# Fitting a nanobody to a bacterial cation transporter

A lone tryptophan, set in a helix, marks the site explored here. The target is a bacterial cation transporter, or possibly one domain of it, and the binder is a 114-residue nanobody.

Target sequence: MDYQILHTTLGRFRIRVPDLSNNPHYARRLDWLVASLDFVTDVRINVQTGSLIIHYEASEVLSGTLLENIFTAIRQASITEIPHSYLLFER

Starting nanobody: QVQLVESGGGLVQAEGSLRLSCLVSGDIFSVVPVGWYRQAPGKQREFVARITPGGSTTYADSVRGRFTISKDNSKKTLYLQMGSLQPEDTAVYYCRLRDFNDYWGQGTQVTVSS

A model of the two together, with the target as the first chain:
Amino acid sequence: MDYQILHTTLGRFRIRVPDLSNNPHYARRLDWLVASLDFVTDVRINVQTGSLIIHYEASEVLSGTLLENIFTAIRQASITEIPHSYLLFER
Amino acid sequence: QVQLVESGGGLVQAEGSLRLSCLVSGDIFSVVPVGWYRQAPGKQREFVARITPGGSTTYADSVRGRFTISKDNSKKTLYLQMGSLQPEDTAVYYCRLRDFNDYWGQGTQVTVSS
């Protein structure tokens, strides 16, 4: 699974995830998995650019530990079943 | 549409306590993270606390140890127990639910007098 960390500042990651590009089902699964991680406070996904932006509470977690959990979510989003209620809320 | 309605705000003296509630319409409440944000006059809205579907909690540094977030899935209600309140906690408090789209309540005013 390909991804690239584009930018890191305290409390914020920006990650390129090519599988997001033009893949709205993958994007919804990834959004759900990442938004549910401990210490994550906001998630933004751009399916046109394949960009994943994550805000988190840096005082409670080491950034490396959170990154490992994000990478796991990126790998899992291909196969993860998510709650039906989450799939029903479209723009 | 998801609707969020906050209540429980008011005027309280420093070192006092308040409990905020947020009633959420819709079954999505139990399967997404939900949280509290606040906005003081002239400042940007800031994160306060959130709770995940699994019950894991996260707090801003400024409120850790003083505030407790919780929820009741059967009542679709999010809570914020605020203790040891200080004048700096004065703000409009908003509940937020995100399910790919952002949903915000209208807010409830909390005013802490010295």
């Amino acid at each position: 699974m390909d991804y690239q960390i584009l930018h890191t500042t305290l409390g914020r990651f920006r990650i390129r995830v090519p599988d997001l590009s033009n893949n709205p089902h993958y994007a919804r699964r990834l959004d759900w998995l990442v938004a549910s991680l401990d210490f994550v406070t906001d998630v933004r996904i751009n399916v046109q650019t394949g960009s994943l932006i994550i805000h988190y509470e840096a005082s409670e977690v080491l950034s490396g530990t959170l990154l490992e959990n994000i990478f796991t979510a990126i790998r899992q989003a291909s196969i993860t079943e998510i709650p039906h209620s989450y799939l029903l809320f479209e723009r | 549409q998801v609707q969020l309605v906050e209540s429980g705000g008011g005027l309280v003296q420093a070192e006092g306590s308040l409990r905020l509630s947020c009633l959420v319409s819709g079954d999505i409440f139990s399967v997404v993270p939900v949280g509290w944000y606040r906005q003081a006059p002239g400042k940007q809205r800031e994160f306060v606390a959130r709770i995940t579907p699994g019950g894991s909690t996260t707090y801003a540094d400024s409120v850790r140890g003083r505030f407790t977030i919780s929820k009741d899935n059967s009542k679709k209600t999010l809570y914020l127990q605020m203790g040891s309140l200080q004048p700096e906690d004065t703000a409009v408090y908003y509940c937020r639910l995100r399910d790919f789209n952002d949903y915000w309540g209208q807010g409830t005013q909390v005013t802490v007098s010295s």

Every structure and every effect on binding below is computed, not measured. Numbering is sequential along each chain and follows no antibody scheme. Residues belong to the nanobody unless labelled as the target's, and CDR1, CDR2 and CDR3 are its binding loops.

Each candidate is built on the working design, the best so far. At first this is the starting nanobody, which has no reliable modelled position on the target.

## 1. Position 101

Is a candidate with Asn101 to Met, in CDR3, likely to gain or lose affinity?

Result: Neither; predicted affinity holds. A polar amide becomes a hydrophobic chain, but neither version docks convincingly, and the substitution is set aside.

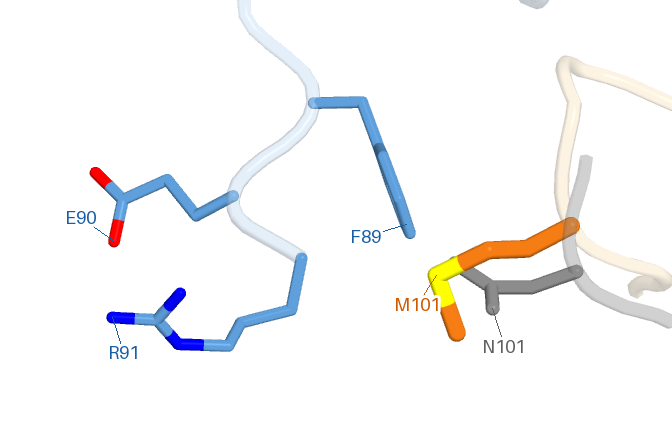
Asn101 to Met, with the old side chain gray, the new one orange, and target Phe89, Glu90 and Arg91 blue. Here and below, any dashes link polar atoms that lie close in one sampled model; the discussion ignores those that don't recur across predictions.

## 2. Positions 59, 96 and 99

You need a binder at least as good as the working design. Does a candidate with Tyr59 to Ala, Arg96 to Gln and Asp99 to Tyr clear that bar?

Result: Yes, it is predicted to match it. Removing a CDR2 ring and two CDR3 charges leaves the placement uncertain, so the starting nanobody stays.

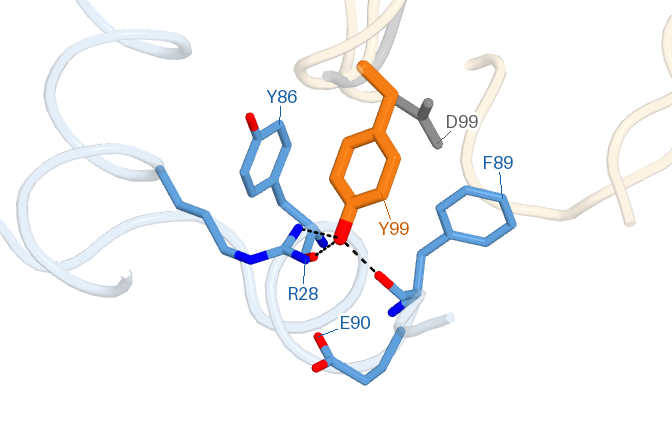
Asp99 to Tyr with target Arg28, Tyr86, Phe89 and Glu90.

## 3. Position 52

Is the interaction likely to be reinforced by Thr52 to Lys?

Result: No, it is predicted to be undermined. A long, positive side chain replaces a small polar one in CDR2, but there are no trustworthy contacts to explain the loss.

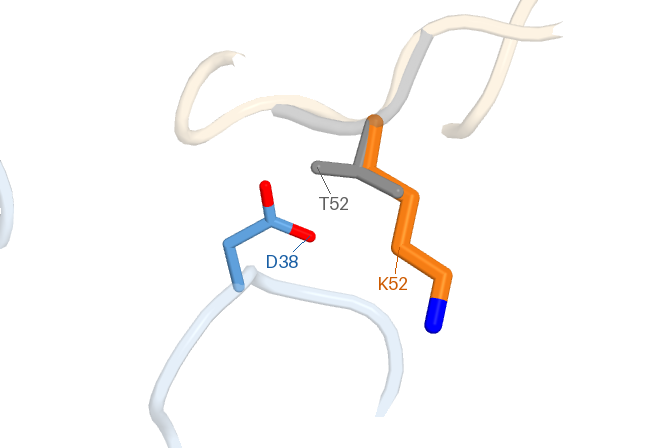
Thr52 to Lys with target Asp38, the old binder overlaid on the new pose.

## 4. Position 99

True or false: the Asp99 to Pro candidate binds less tightly than the working design.

Result: False; predicted binding is roughly equal. Proline removes a charge and restricts the CDR3 backbone, yet the nanobody still does not settle on the target. The substitution is not kept.

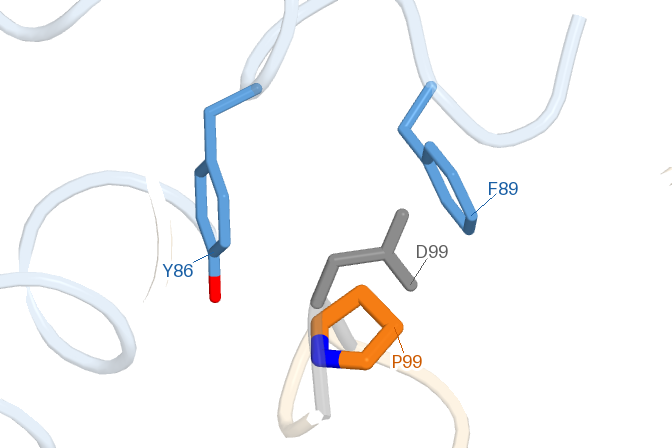
Asp99 to Pro with target Tyr86 and Phe89.

## 5. Positions 57, 59 and 99

Would a candidate with Thr57 to Asn, Tyr59 to Asp and Asp99 to Gly bind better or worse?

Result: Neither; the prediction is about the same. Docking remains unresolved with flexible glycine at 99, as with rigid proline, and the working design stands.

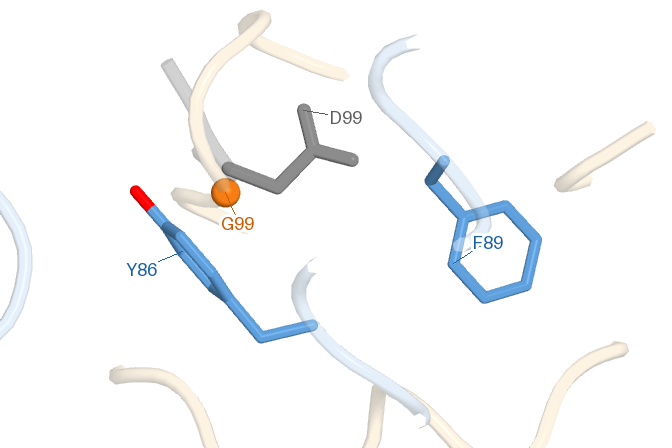
Asp99 to Gly with target Tyr86 and Phe89.

## 6. Positions 28, 50, 56 and 96

Is a candidate with Ile28 to Met, Arg50 to Leu, Ser56 to Asn and Arg96 to Asn likely to gain or lose affinity?

Result: It is predicted to lose affinity. Two positive charges disappear, but without a dependable structure the cause is unclear.

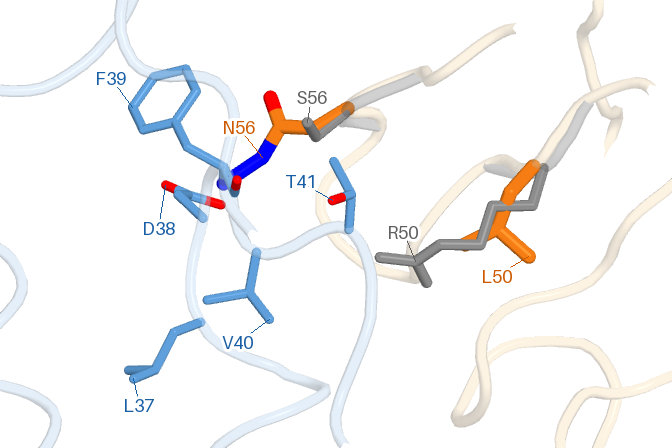
Arg50 to Leu and Ser56 to Asn with target Leu37 through Thr41, the old binder overlaid on the new pose.

## 7. Positions 31, 99 and 100

Does a candidate with Val31 to Asp, Asp99 to Pro and Phe100 to Trp at least equal the working design?

Result: Yes, and it is predicted to surpass it, becoming the new working design.

A credible pose now emerges. Asp31 hydrogen-bonds to target Ser85, rests against target Pro83 and uses its backbone to bond to target Trp32. Pro99 lies against target Tyr86 and Phe89, with a backbone hydrogen bond to the tyrosine. Trp100 spreads across target Ala27, Arg28, Asp31 and Ile45.

Proline rings pair well with aromatic faces, but Pro99 alone makes no clear difference in candidate 4. The gain therefore seems to need at least one of the other substitutions.

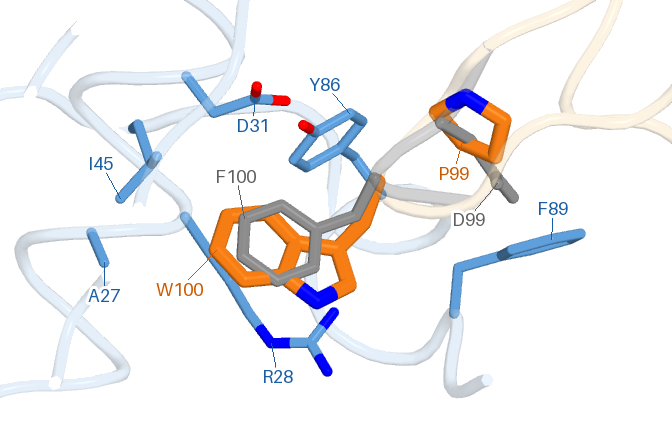
Phe100 to Trp and Asp99 to Pro with target Arg28, Asp31, Tyr86 and Phe89.

## 8. Positions 28, 31, 58 and 103

Are Ile28 to Leu, Asp31 to Gln, Thr58 to Leu and Tyr103 to Phe likely to reinforce the interaction?

Result: No, the modelled interaction weakens, and the placement becomes uncertain again.

All four original residues touch the target. Besides the Asp31 contacts, Ile28 and Tyr103 both meet target Phe89, and Thr58 hydrogen-bonds to the backbone of target Phe39. Leucine has no hydroxyl for that bond, which may contribute to the loss.

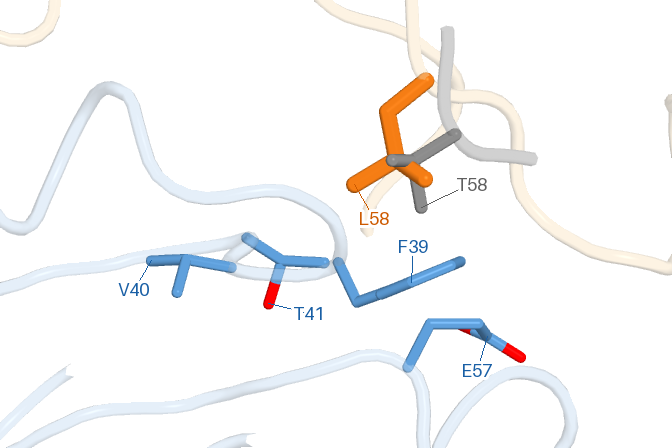
Thr58 to Leu with target Phe39, Val40, Thr41 and Glu57.

## 9. Positions 52, 58, 96 and 99

True or false: combining Thr52 to Gln, Thr58 to Tyr, Arg96 to His and Pro99 to Val loosens binding.

Result: False; computed binding is roughly equal, and candidate 7 remains the working design.

The longer Gln52 reaches the backbone of target Ala35 and Leu37, while Tyr58 keeps the bond to target Phe39. However, His96 gives up a salt bridge to target Asp42, Val99 loses the backbone bond to target Tyr86, and Asp31 lets go of target Pro83 and Ser85. Gains and losses plausibly cancel.

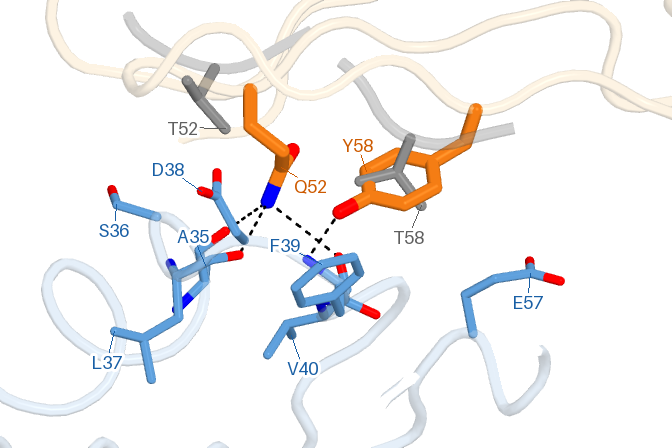
Thr58 to Tyr and Thr52 to Gln with target Ala35 through Val40 and Glu57.

## 10. Positions 32, 59, 100 and 101

Would a candidate with Val32 to Ala, Tyr59 to Met, Trp100 to Pro and Asn101 to Met bind the target better or worse than the working design?

Result: It is predicted to bind better, and all four substitutions carry forward.

Pro100 abandons the tryptophan's patch for target Tyr86 and Phe89, while Pro99 gains packing against target Asp31 and Trp32. The Met59 backbone hydrogen-bonds to target Glu60. In exchange, Ala32 only grazes target Tyr86, Met101 loses a bond to the backbone of target Glu90, and Arg98 loses its salt bridge to target Asp42. Adjacent prolines may shape CDR3 to fit the aromatic rings, though no substitution is isolated here.

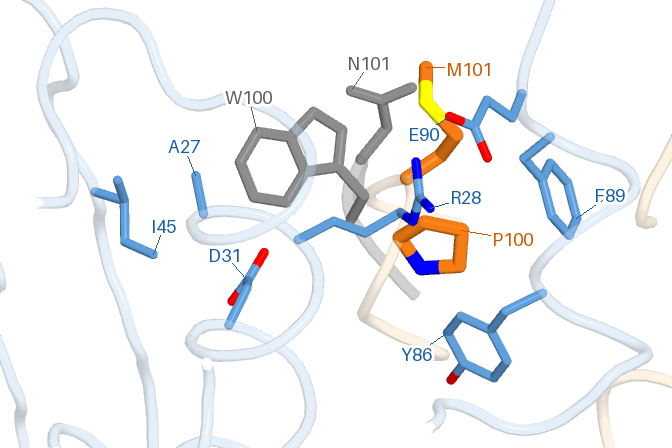
Trp100 to Pro and Asn101 to Met with target Arg28, Asp31, Tyr86, Phe89 and Glu90.

## 11. Positions 52, 57, 59 and 103

Is affinity likely to rise or fall with Thr52 to Ala, Thr57 to Trp, Met59 to Leu and Tyr103 to Asn?

Result: It is predicted to fall sharply. Ala52 scarcely reaches target Ser36, where threonine packs, and Asn103 loses the ring contact with target Phe89. Leu59 lacks the bond to target Glu60, and Trp57 finds no lasting partner. Asp61 also ends up near target Glu60, where like charges may repel.

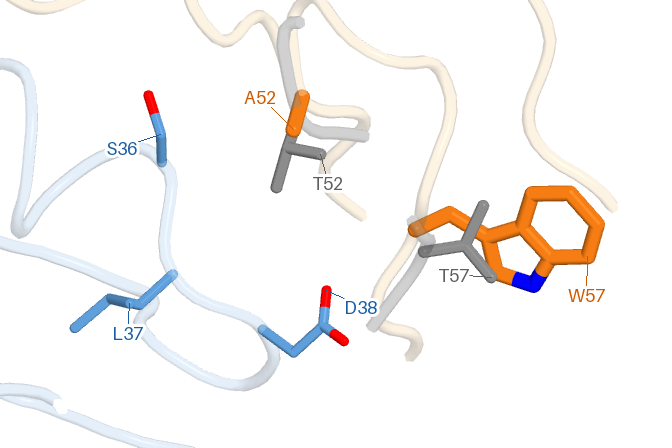
Thr52 to Ala and Thr57 to Trp with target Ser36, Leu37 and Asp38.

## 12. Position 27

The bar is still the working design. Does Asp27 to Pro clear it?

Result: Yes, it is predicted to surpass it, and Pro27 is kept.

Aspartate merely brushes target Ser85, whereas proline sits against target Phe89. Elsewhere, Asp102 gains a salt bridge to target Arg44. This single substitution earns the credit, probably because a nonpolar ring suits phenylalanine better than a carboxylate does. A stiffer CDR1 may also help.

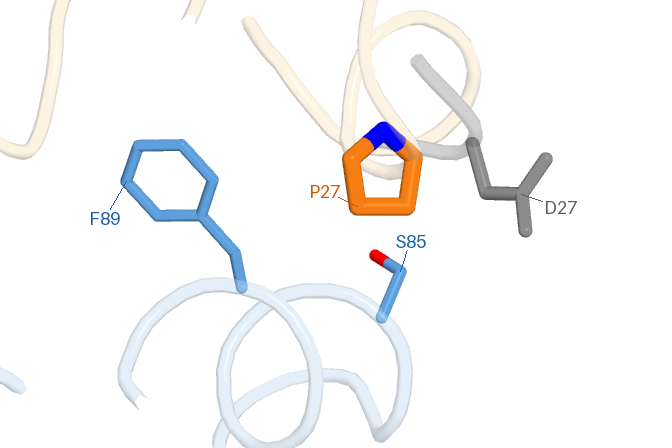
Asp27 to Pro with target Ser85 and Phe89.

## 13. Positions 33, 58, 59 and 103

Is the interaction likely to be reinforced by Pro33 to Thr, Thr58 to Tyr, Met59 to Leu and Tyr103 to Glu?

Result: No, it is expected to weaken. Thr33 leaves target Ala35, and Leu59 again lacks the bond to target Glu60. Target Phe89 loses packing from positions 2, 27 and 103. New polar contacts, including Tyr58 with target Glu57 and Arg50 with target Asp38, apparently cannot compensate.

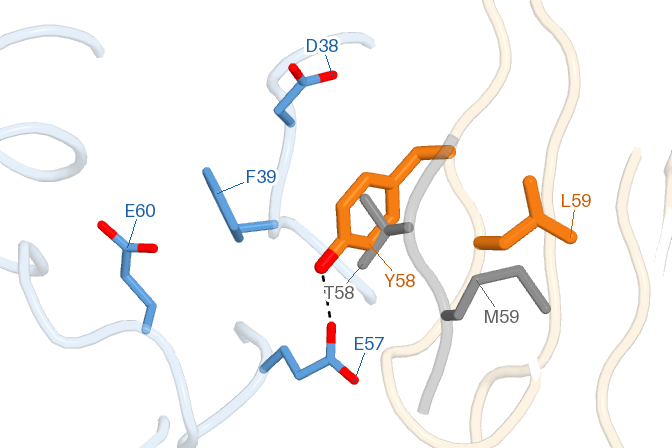
Thr58 to Tyr and Met59 to Leu with target Asp38, Phe39, Glu57 and Glu60.

## 14. Positions 27, 100 and 102

True or false: a candidate with Pro27 to Gly, Pro100 to Gln and Asp102 to Thr binds less tightly.

Result: True; predicted binding is far weaker. Gly27 and Gln100 only skim target Phe89, against which both prolines pack, and neutral Thr102 cannot keep the salt bridge to target Arg44. Floppier loops may add to the cost.

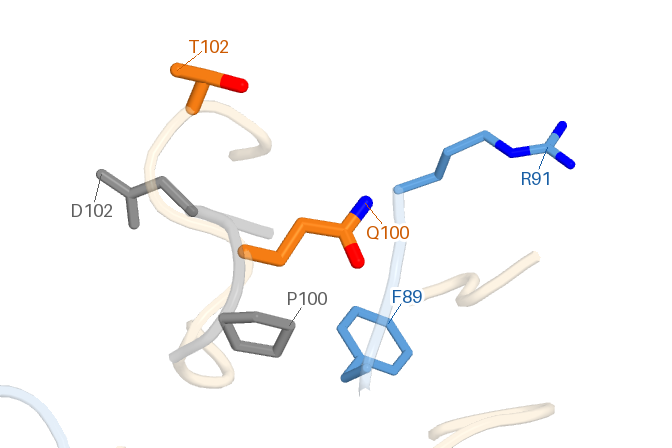
Pro100 to Gln and Asp102 to Thr with target Phe89 and Arg91, the old binder overlaid on the new pose.

## 15. Position 28

Would the Ile28 to Thr candidate bind better or worse?

Result: Far worse, in the prediction. Isoleucine nestles against target Ser85, Tyr86 and Phe89, while the smaller, polar threonine misses the tyrosine. Pro99 picks up that ring, but Asp31 loses it and Pro27 slips off target Phe89. The hydrophobic bulk of Ile28 probably helps seat its CDR1 neighbours.

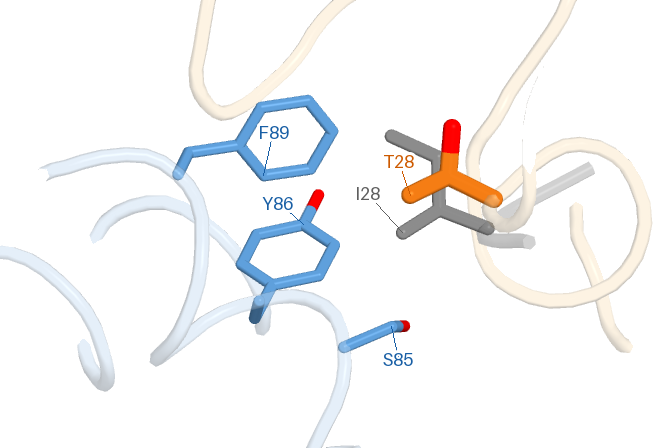
Ile28 to Thr with target Ser85, Tyr86 and Phe89.

## 16. Positions 52, 58, 98 and 99

Is a candidate with Thr52 to Ser, Thr58 to Ser, Arg98 to Tyr and Pro99 to Tyr likely to gain or lose affinity?

Result: It is predicted to lose heavily, and no reliable pose remains. Tyrosine cannot reproduce the Arg98 salt bridge to target Asp31, and it may be too bulky where Pro99 meets target Trp32 and Ala35. Each serine also lacks a methyl group that could support CDR2 packing.

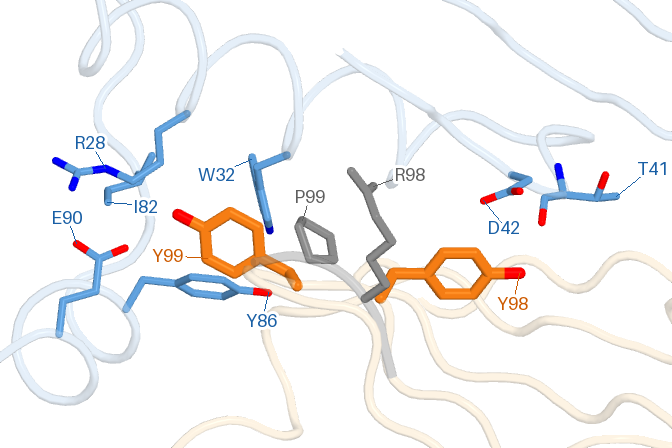
Pro99 to Tyr and Arg98 to Tyr, overlaid on the earlier pose, with target Trp32, Asp42 and Tyr86.

## 17. Positions 27, 58, 100 and 103

Do Pro27 to Ala, Thr58 to Tyr, Pro100 to Asn and Tyr103 to Trp give a binder at least as good as the working design?

Result: No, it is predicted to fall far short, and its placement is uncertain. Three partners of target Phe89 change at once. They are likelier causes than Tyr58, which candidate 9 accommodates, although the effects cannot be separated.

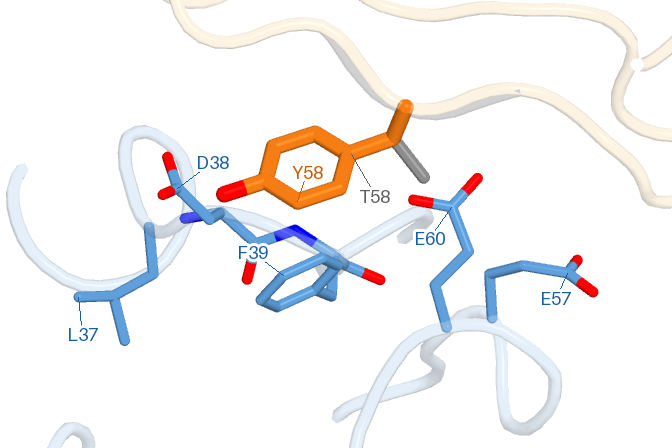
Thr58 to Tyr, overlaid on the earlier pose, with target Asp38, Phe39 and Glu57.

## 18. Positions 31, 50, 59 and 98

Are Asp31 to Leu, Arg50 to Met, Met59 to Ile and Arg98 to Ile likely to reinforce the interaction?

Result: No, predicted binding is severely undermined, with no convincing docking. In the working design, Asp31 bonds to target Ser85, Arg50 to the backbone of target Ala35 and Val40, and Arg98 to target Asp31 and the backbone of target Val43. Hydrophobic side chains cannot supply these polar links, which plausibly explains the loss.

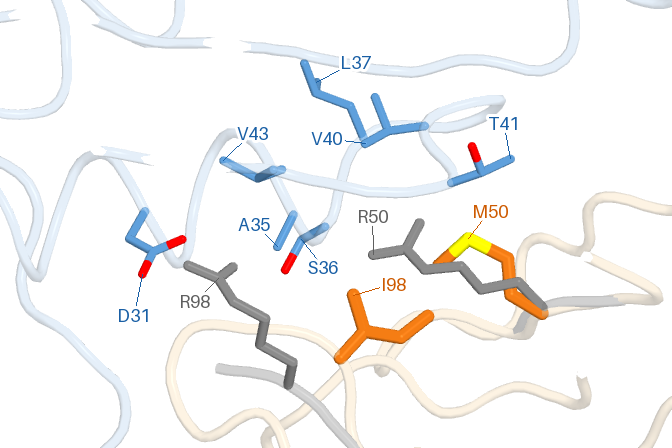
Arg50 to Met and Arg98 to Ile, overlaid on the earlier pose, with target Asp31, Ala35, Val40 and Val43.

## What this target wants

The best design is candidate 12. It is predicted to bind far better than the start, with moderate confidence in its interface. It carries Asp27 to Pro, Val31 to Asp, Val32 to Ala, Tyr59 to Met, Asp99 to Pro, Phe100 to Pro and Asn101 to Met.

Final sequence: QVQLVESGGGLVQAEGSLRLSCLVSGPIFSDAPVGWYRQAPGKQREFVARITPGGSTTMADSVRGRFTISKDNSKKTLYLQMGSLQPEDTAVYYCRLRPPMDYWGQGTQVTVSS

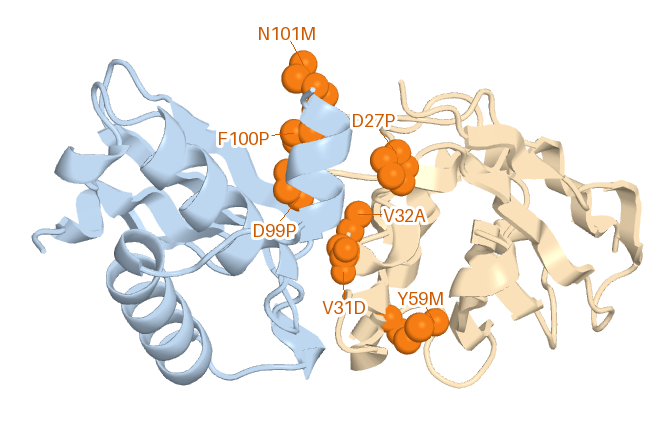
The final complex, with the target pale blue, the nanobody pale orange and the side chains that differ from the start as orange spheres.

The predictions favor nonpolar packing around target Tyr86 and Phe89. The clearest evidence is for proline at 27 and isoleucine at 28, each tested by a single substitution. Grouped substitutions also support proline at 100 and tyrosine at 103 on this patch, and proline at 99 against target Trp32.

Around that patch, the predictions favor polar partners: Asp31 for target Ser85, Arg50 and a hydroxyl-bearing residue at 58 for the target's backbone, Arg98 for target Asp31, and Asp102 for target Arg44. The Arg96 salt bridge appears more negotiable.

They disfavor a smaller, polar residue at 28 and combinations that strip packing from target Phe89 or replace the charged anchors with hydrophobic side chains.